# Nanobody mutations against a DUF1493 domain-containing protein

The target was a DUF1493 domain-containing protein from Gammaproteobacteria.

Target sequence: MNPVTKQEVEAIFLKQTGLRPEELFPSSRLEQDCGITGDDAWELLEAIQEKFGTDLSDLDFELYFHGEAEGLLSRLLNRSREKHRLAFPVTVNHLFQVVEKGKWFAPPKVRKI

Starting nanobody, numbered sequentially along the chain: QVQLVESGGGVVQTGDSLMLSCTVSGHISSIFLMGWFRQTPRKQREFVAAIRRSGGRTIYGNSVKGRFTVSRDNAKNMVYLRMNSLKPEDTAVYFCAVLTKPTFRYEVASEYDYWGQGTQVTVSS

All structures and binding effects here were predicted by computation, and none was measured.

## The loops around target W42

Step 1 combined F32Y, R52N and F104S in the nanobody. F32 in CDR1 had rested on target W42, R52 in CDR2 had formed a salt bridge with target D39, and F104 in CDR3 had contacted target W42, L45, E46, Q49, L56 and L59. Benchmarked against the reference, the best design so far, the variant ranked far lower for predicted binding. No reliable pose emerged. Removing a ring from a largely hydrophobic pocket was a plausible cause, though not an isolated one.

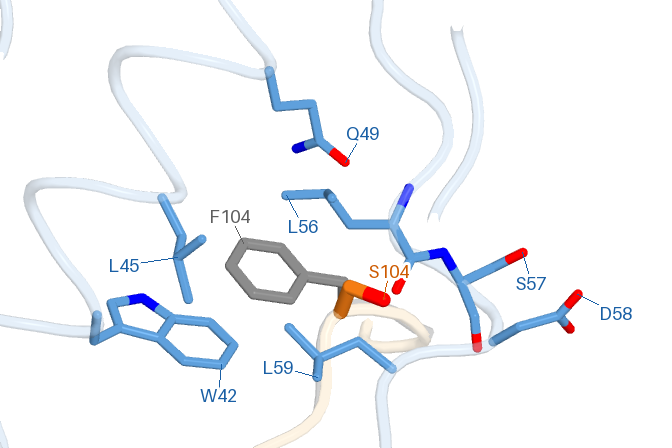
F104S overlaid on the reference pose near target W42, L45 and L56, with the old side chain gray, the new one orange and target residues blue. Dashes in these pictures mark polar contacts in a single prediction; the discussion ignores those that don't recur across predictions.

Step 2 tested F32V alone, replacing the ring that lay against target W42. Predicted binding worsened sharply, and the nanobody no longer docked convincingly. Valine was probably too short to cover the tryptophan, despite being hydrophobic.

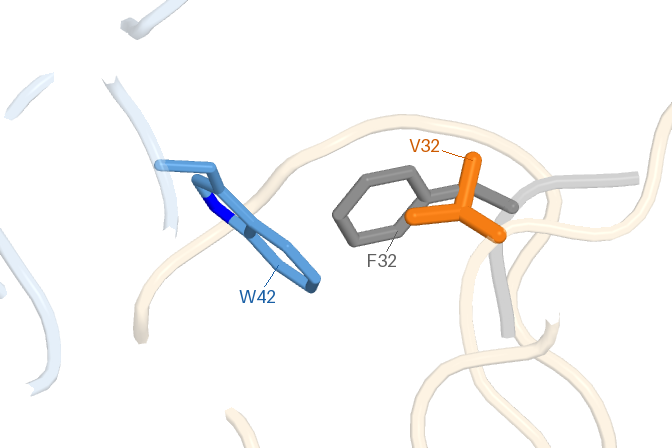
F32V beside target W42.

Step 3 made T103L in CDR3, where threonine had only grazed target W42. Versus the reference, the variant was predicted to be the stronger binder, and it became the new reference. L103 and P102 each gained a backbone hydrogen bond with target W42, Y106 packed against that residue, and F104 reached target F61. Leucine may have helped by seating the whole loop better.

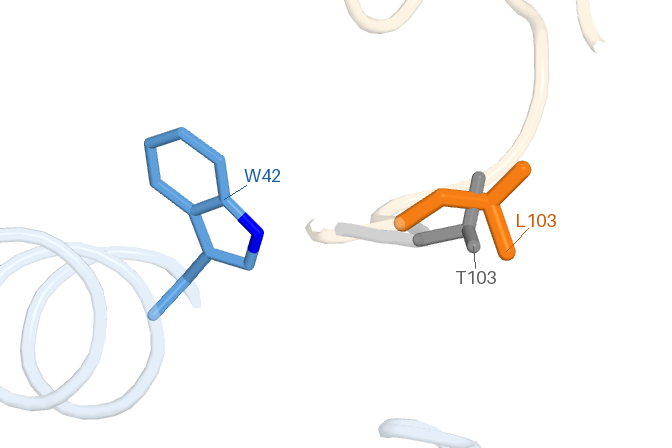
T103L beside target W42.

## The acidic patch and its border with W42

Step 4 paired R52N with S54R. R52 had bridged to target D39 and leaned on target W42, while S54 had hydrogen-bonded to target D39. Modelled binding was far better than that of the reference, and both mutations were carried forward.

N52 still touched target W42 and hydrogen-bonded to target E43, while R54 formed salt bridges with target D40 and E43. Nanobody R53 now paired with target D39, and R57 settled against target W42 and E43, although P102 lost its hydrogen bond. Moving the arginine apparently let CDR2 engage more of the acidic patch.

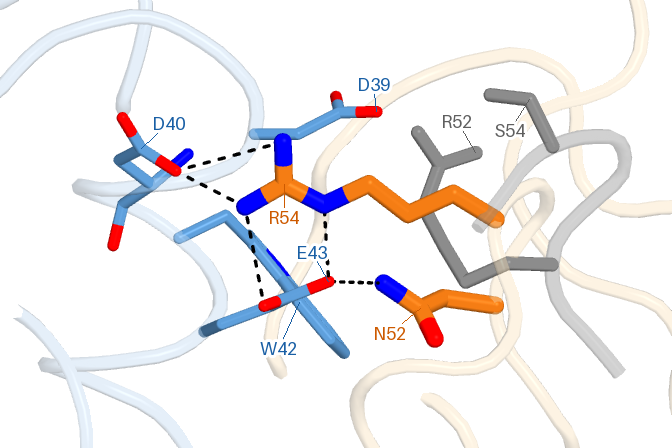
R52N and S54R among target D39, D40, W42 and E43.

Step 5 combined F32Y, N52R and R54S, altering the ring on target W42, the hydrogen bond to target E43 and the salt bridges to target D40 and E43. The mutations were predicted to impair binding severely, leaving no dependable pose. This sequence differed from the well-docked step 3 design only by F32Y, which suggested that even an added hydroxyl fitted poorly there.

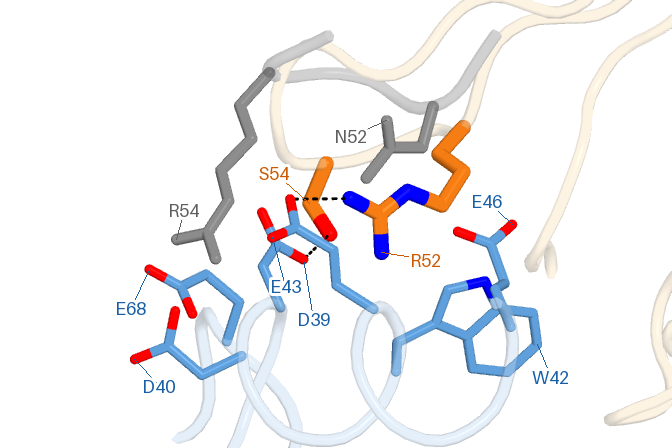
N52R and R54S near target D39, D40, W42 and E43.

Step 6 introduced F32T and I59W, at residues that had packed against target W42 and E46, respectively. Swapped into the reference, they greatly weakened modelled binding, and the pose became uncertain. Threonine likely shared valine's lack of reach, and any effect of the bulky W59 could not be separated.

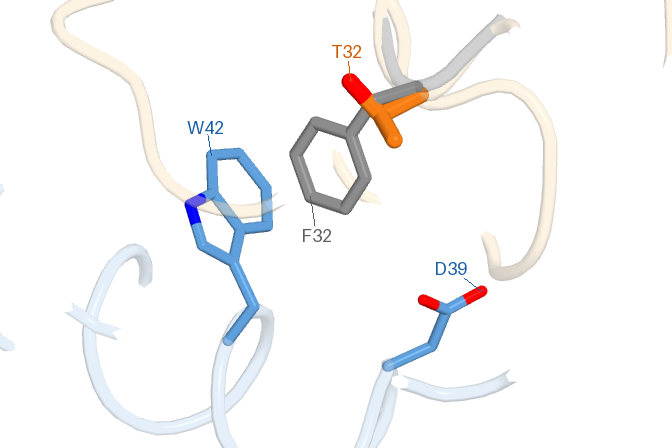
F32T overlaid on the reference pose near target D39 and W42.

Step 7 made R53Y, G56Y and R57F. R53 had paired with target D39, and G56 had brushed target E43. R57 had stretched along target W42, E43, E46 and A47 to a salt bridge with target E50. The variant ranked far below the reference for predicted binding and had no credible pose. The rings probably could not replace two positive charges on this acidic surface.

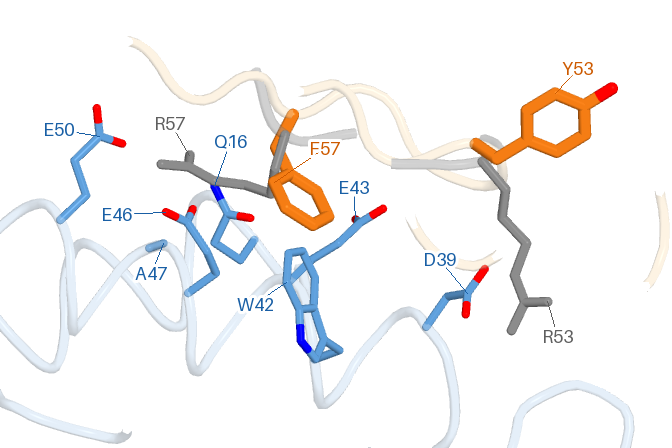
R53Y and R57F overlaid on the reference pose near target D39, E43, E46 and E50.

Step 8 tested L33D, at another CDR1 residue lying against target W42. Computed binding worsened greatly, with no trustworthy placement of the nanobody. Aspartate likely removed a hydrophobic contact while bringing negative charge toward an already acidic face.

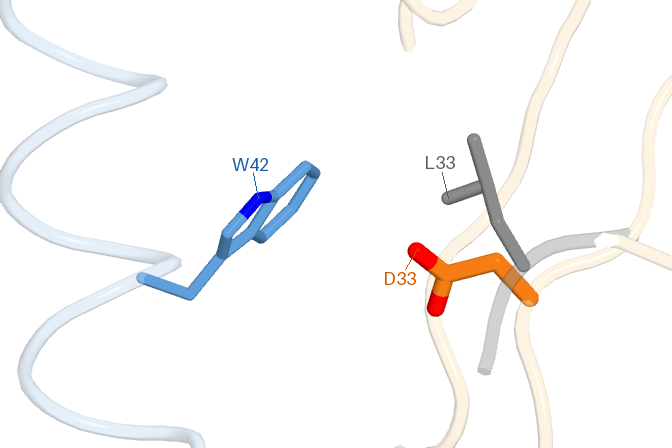
L33D overlaid on the reference pose beside target W42.

Step 9 combined R54K and L103Y. R54 had bridged to target D40 and E43, and L103 had made a backbone hydrogen bond with target W42. Versus the reference, the variant was predicted to be the weaker binder.

K54 kept only the salt bridge to target D40, and Y103 made little contact with target W42. New backbone hydrogen bonds, from G56 to target E43 and from P102 to target W42, evidently did not compensate. Lysine may have spanned the carboxylates less well than arginine's broad guanidinium group, or tyrosine may have unsettled CDR3.

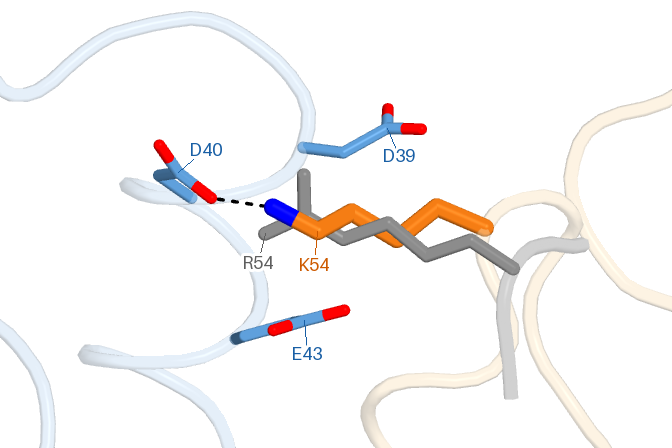
R54K near target D39, D40 and E43.

Step 10 made F32K, again replacing the ring against target W42. Predicted binding was far worse than that of the reference, and no clear pose was found. Despite the acids nearby, this position seemed to need a flat nonpolar surface more than a positive charge.

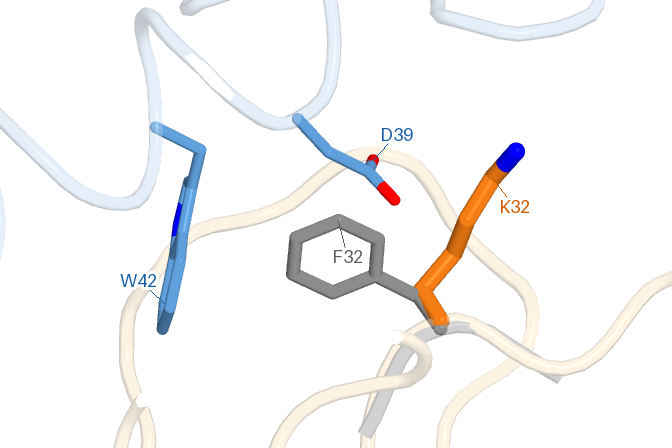
F32K overlaid on the reference pose near target D39 and W42.

## The helical face from target D39 to E50

Step 11 introduced G55N, G56R and L103I. G55 had made no lasting target contact, G56 had skimmed target E43, and L103 had hydrogen-bonded to target W42 through the backbone. Together they were predicted to improve binding, and all three entered the reference.

R56 packed against target E43, I103 kept the hydrogen bond, and N55 made no stable contact. R54 gained a salt bridge to target D39 but stopped packing against target D40, and N52 drew away from target W42. The extra positive charge plausibly helped, although no mutation could be credited alone.

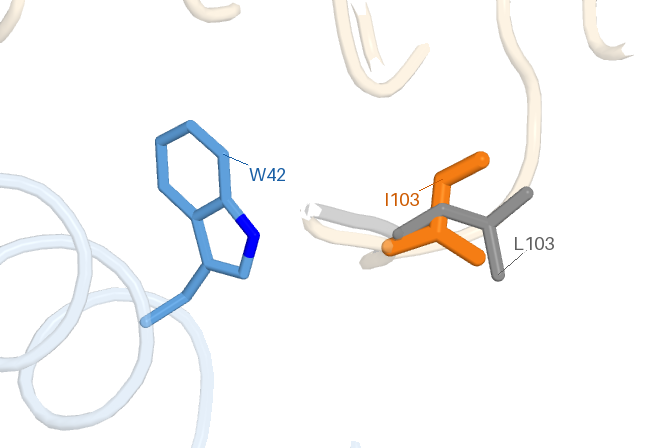
L103I beside target W42.

Step 12 combined N52R, R54S and Y106F. N52 had hydrogen-bonded to target E43, and R54 had bridged to target D39, D40 and E43. Y106 had lain on target W42 and E46 while hydrogen-bonding to target E46 and Q49. Swapped into the reference, the mutations sharply reduced predicted binding and left the pose unresolved. Losing both the R54 salt bridges and the Y106 hydroxyl probably stripped polar anchors from two loops.

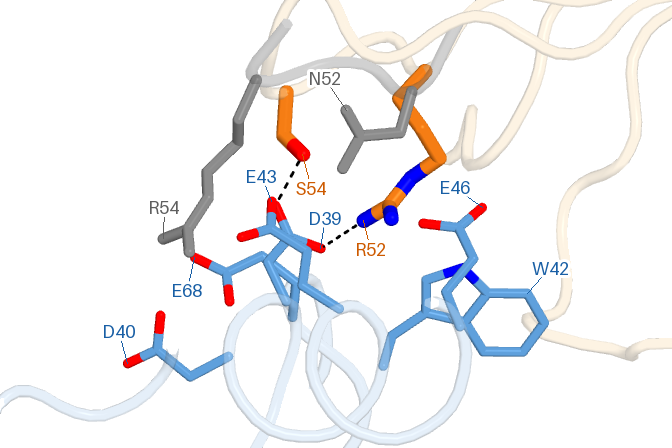
N52R and R54S near target D39, D40, E43 and E46.

Step 13 made N52G, R54V and R105I. N52 and R54 had engaged the target's acidic patch, while R105 in CDR3 had rested against target S57. Benchmarked against the reference, the variant ranked far lower for computed binding, without a convincing pose. Neither glycine nor valine could reproduce the side-chain bonds to the acids, and removing two arginines likely weakened the overall attraction.

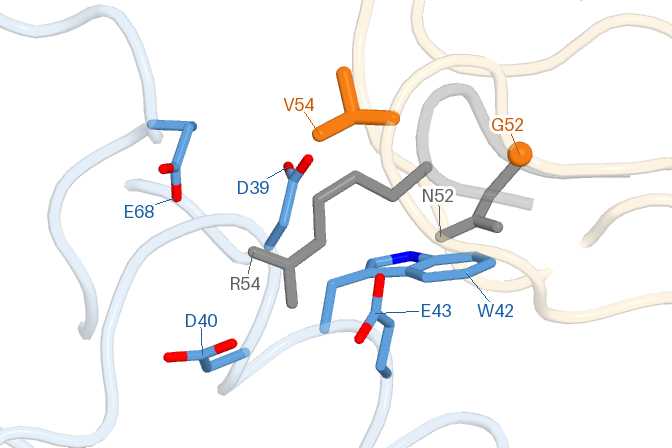
N52G and R54V overlaid on the reference pose near target D39, D40 and E43.

Step 14 paired R57Y with Y106R. R57 had formed salt bridges with target E46 and E50, and Y106 had packed on target W42 and hydrogen-bonded to target E46 and Q49. Predicted binding worsened greatly.

The complex still had a defined pose. Y57 lay along the helix and hydrogen-bonded to the backbone of target E46, R106 took over both salt bridges, and R56 gained one with target E43. However, position 106 lost its contacts with target W42 and Q49, and F104 left target E46. Preserving the charge pairs apparently could not make up for the altered packing.

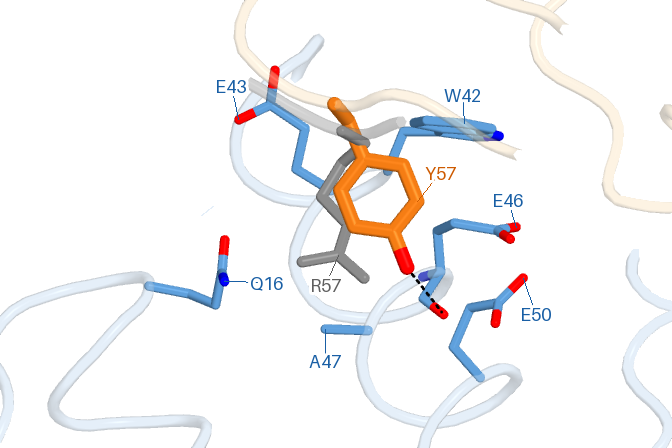
R57Y near target W42, E43, E46, A47 and E50.

## The target loop at S57 and the flanks of CDR2

Step 15 tested R105E, at the residue resting against target S57. Versus the reference, the variant was predicted to be a much weaker binder, and it lacked a reliable pose. That modest contact did not explain so large an effect, but repulsion from nearby target D58 was a possibility.

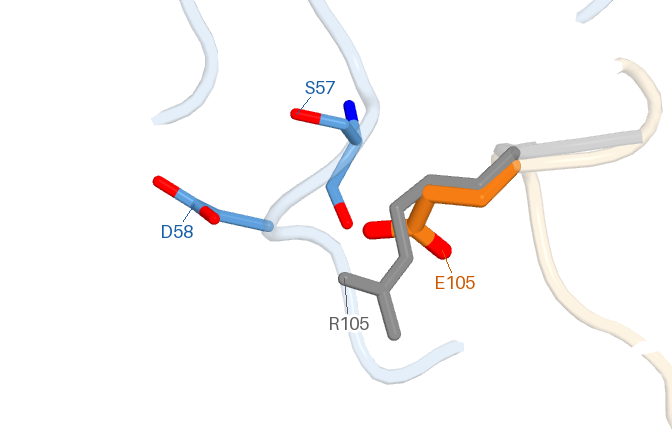
R105E overlaid on the reference pose near target S57 and D58.

Step 16 combined T58A and R105Y, at nanobody residues that had grazed target E50 and packed against target S57, respectively. Modelled binding was far worse than that of the reference, with no settled pose. Position 105 may have needed its positive charge, since a neutral ring also accompanied a large loss, but T58A could have contributed.

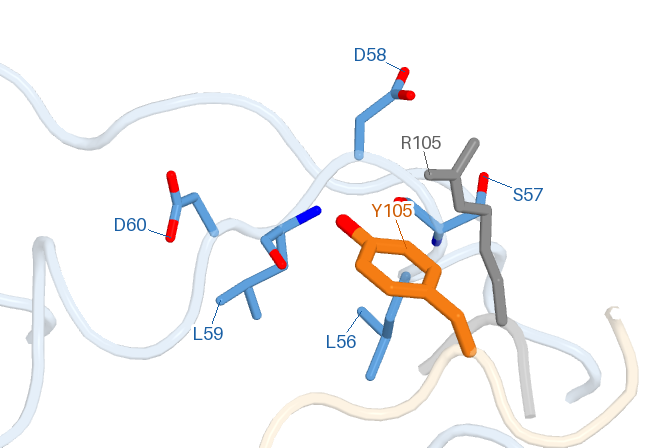
R105Y overlaid on the reference pose beside target residues L56 to D60.

Step 17 made I59L and F104N. I59 had touched target E46, while F104 had nestled among target W42, L45, E46, L56, L59 and F61. The pair was predicted to impair binding severely, and docking became unreliable. As with serine in step 1, a small polar residue probably left the pocket unfilled, though the milder I59L was not tested separately.

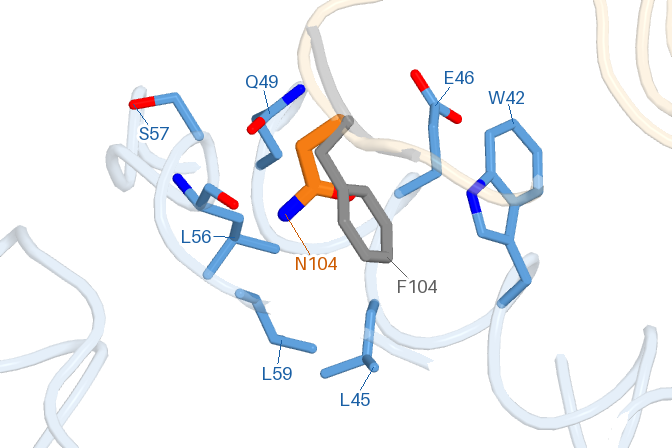
F104N overlaid on the reference pose among target W42, L45, L56 and L59.

Step 18 paired I28T, at a CDR1 position without persistent target contact, with N52R, at the hydrogen bond to target E43. Swapped into the reference, they greatly lowered predicted binding, and no firm pose remained. Arginine had been accommodated at 52 in the starting design, but might now have crowded a loop containing R54 and R56. An indirect effect of I28T was also possible.

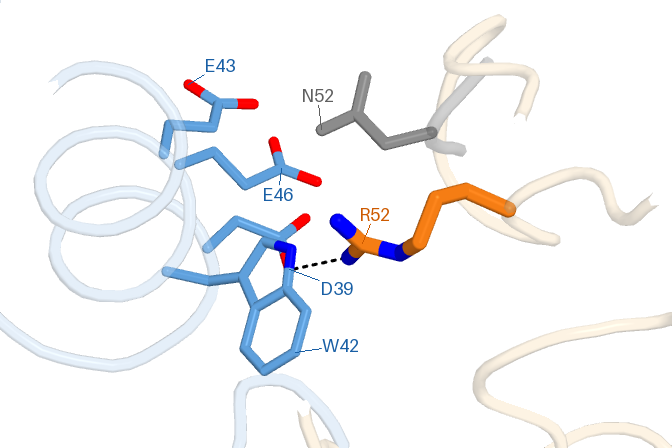
N52R near target D39, W42, E43 and E46.

Step 19 tested T58D, where threonine had only brushed target E50. The variant ranked about equally with the reference for predicted binding and was not adopted. D58 of the nanobody remained just as peripheral, which probably explained the tolerance, although R54 lost its salt bridge to target D39.

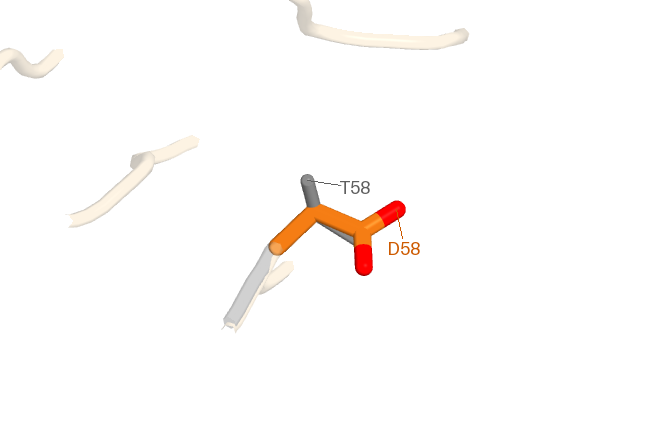
T58D, with no target residue close enough to be drawn.

## The interface as a whole

The best design came from step 11 and carried R52N, S54R, G55N, G56R and T103I relative to the start. Its interface was modelled with confidence, and its predicted binding was far better than that of the starting nanobody.

Final sequence: QVQLVESGGGVVQTGDSLMLSCTVSGHISSIFLMGWFRQTPRKQREFVAAINRRNRRTIYGNSVKGRFTVSRDNAKNMVYLRMNSLKPEDTAVYFCAVLTKPIFRYEVASEYDYWGQGTQVTVSS

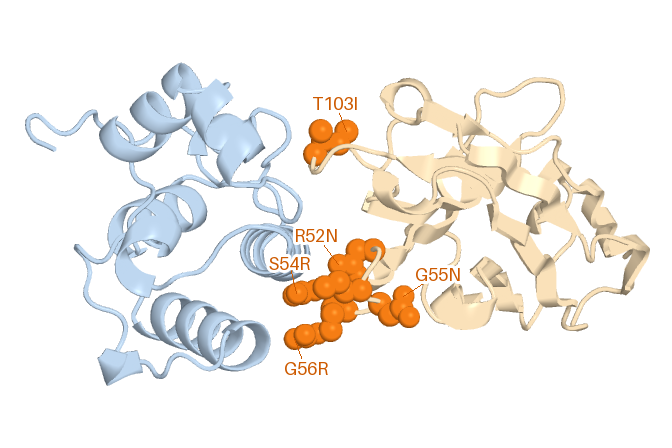
The final complex, with the target pale blue, the nanobody pale orange and side chains that differ from the start shown as orange spheres.

The predictions favored a nonpolar core around target W42, built from nanobody F32, L33, P102 and F104, with F104 reaching into the pocket lined by target L45, L56, L59 and F61. Position 103 did best with leucine or isoleucine, and Y106 supplied both a ring and hydrogen bonds to target E46 and Q49.

Around that core, they favored arginines at nanobody positions 53, 54, 56 and 57, facing target D39, D40, E43, E46 and E50. These were accompanied by a compact, hydrogen-bonding N52, and by R105 beside target S57.

The clearest things to avoid were replacing F32 and placing an acid at 33 or 105, although an acid was tolerated at peripheral position 58. Evidence from combined mutations also argued against small polar residues at 104, removing Y106, and trading the CDR2 arginines for aromatic or short side chains.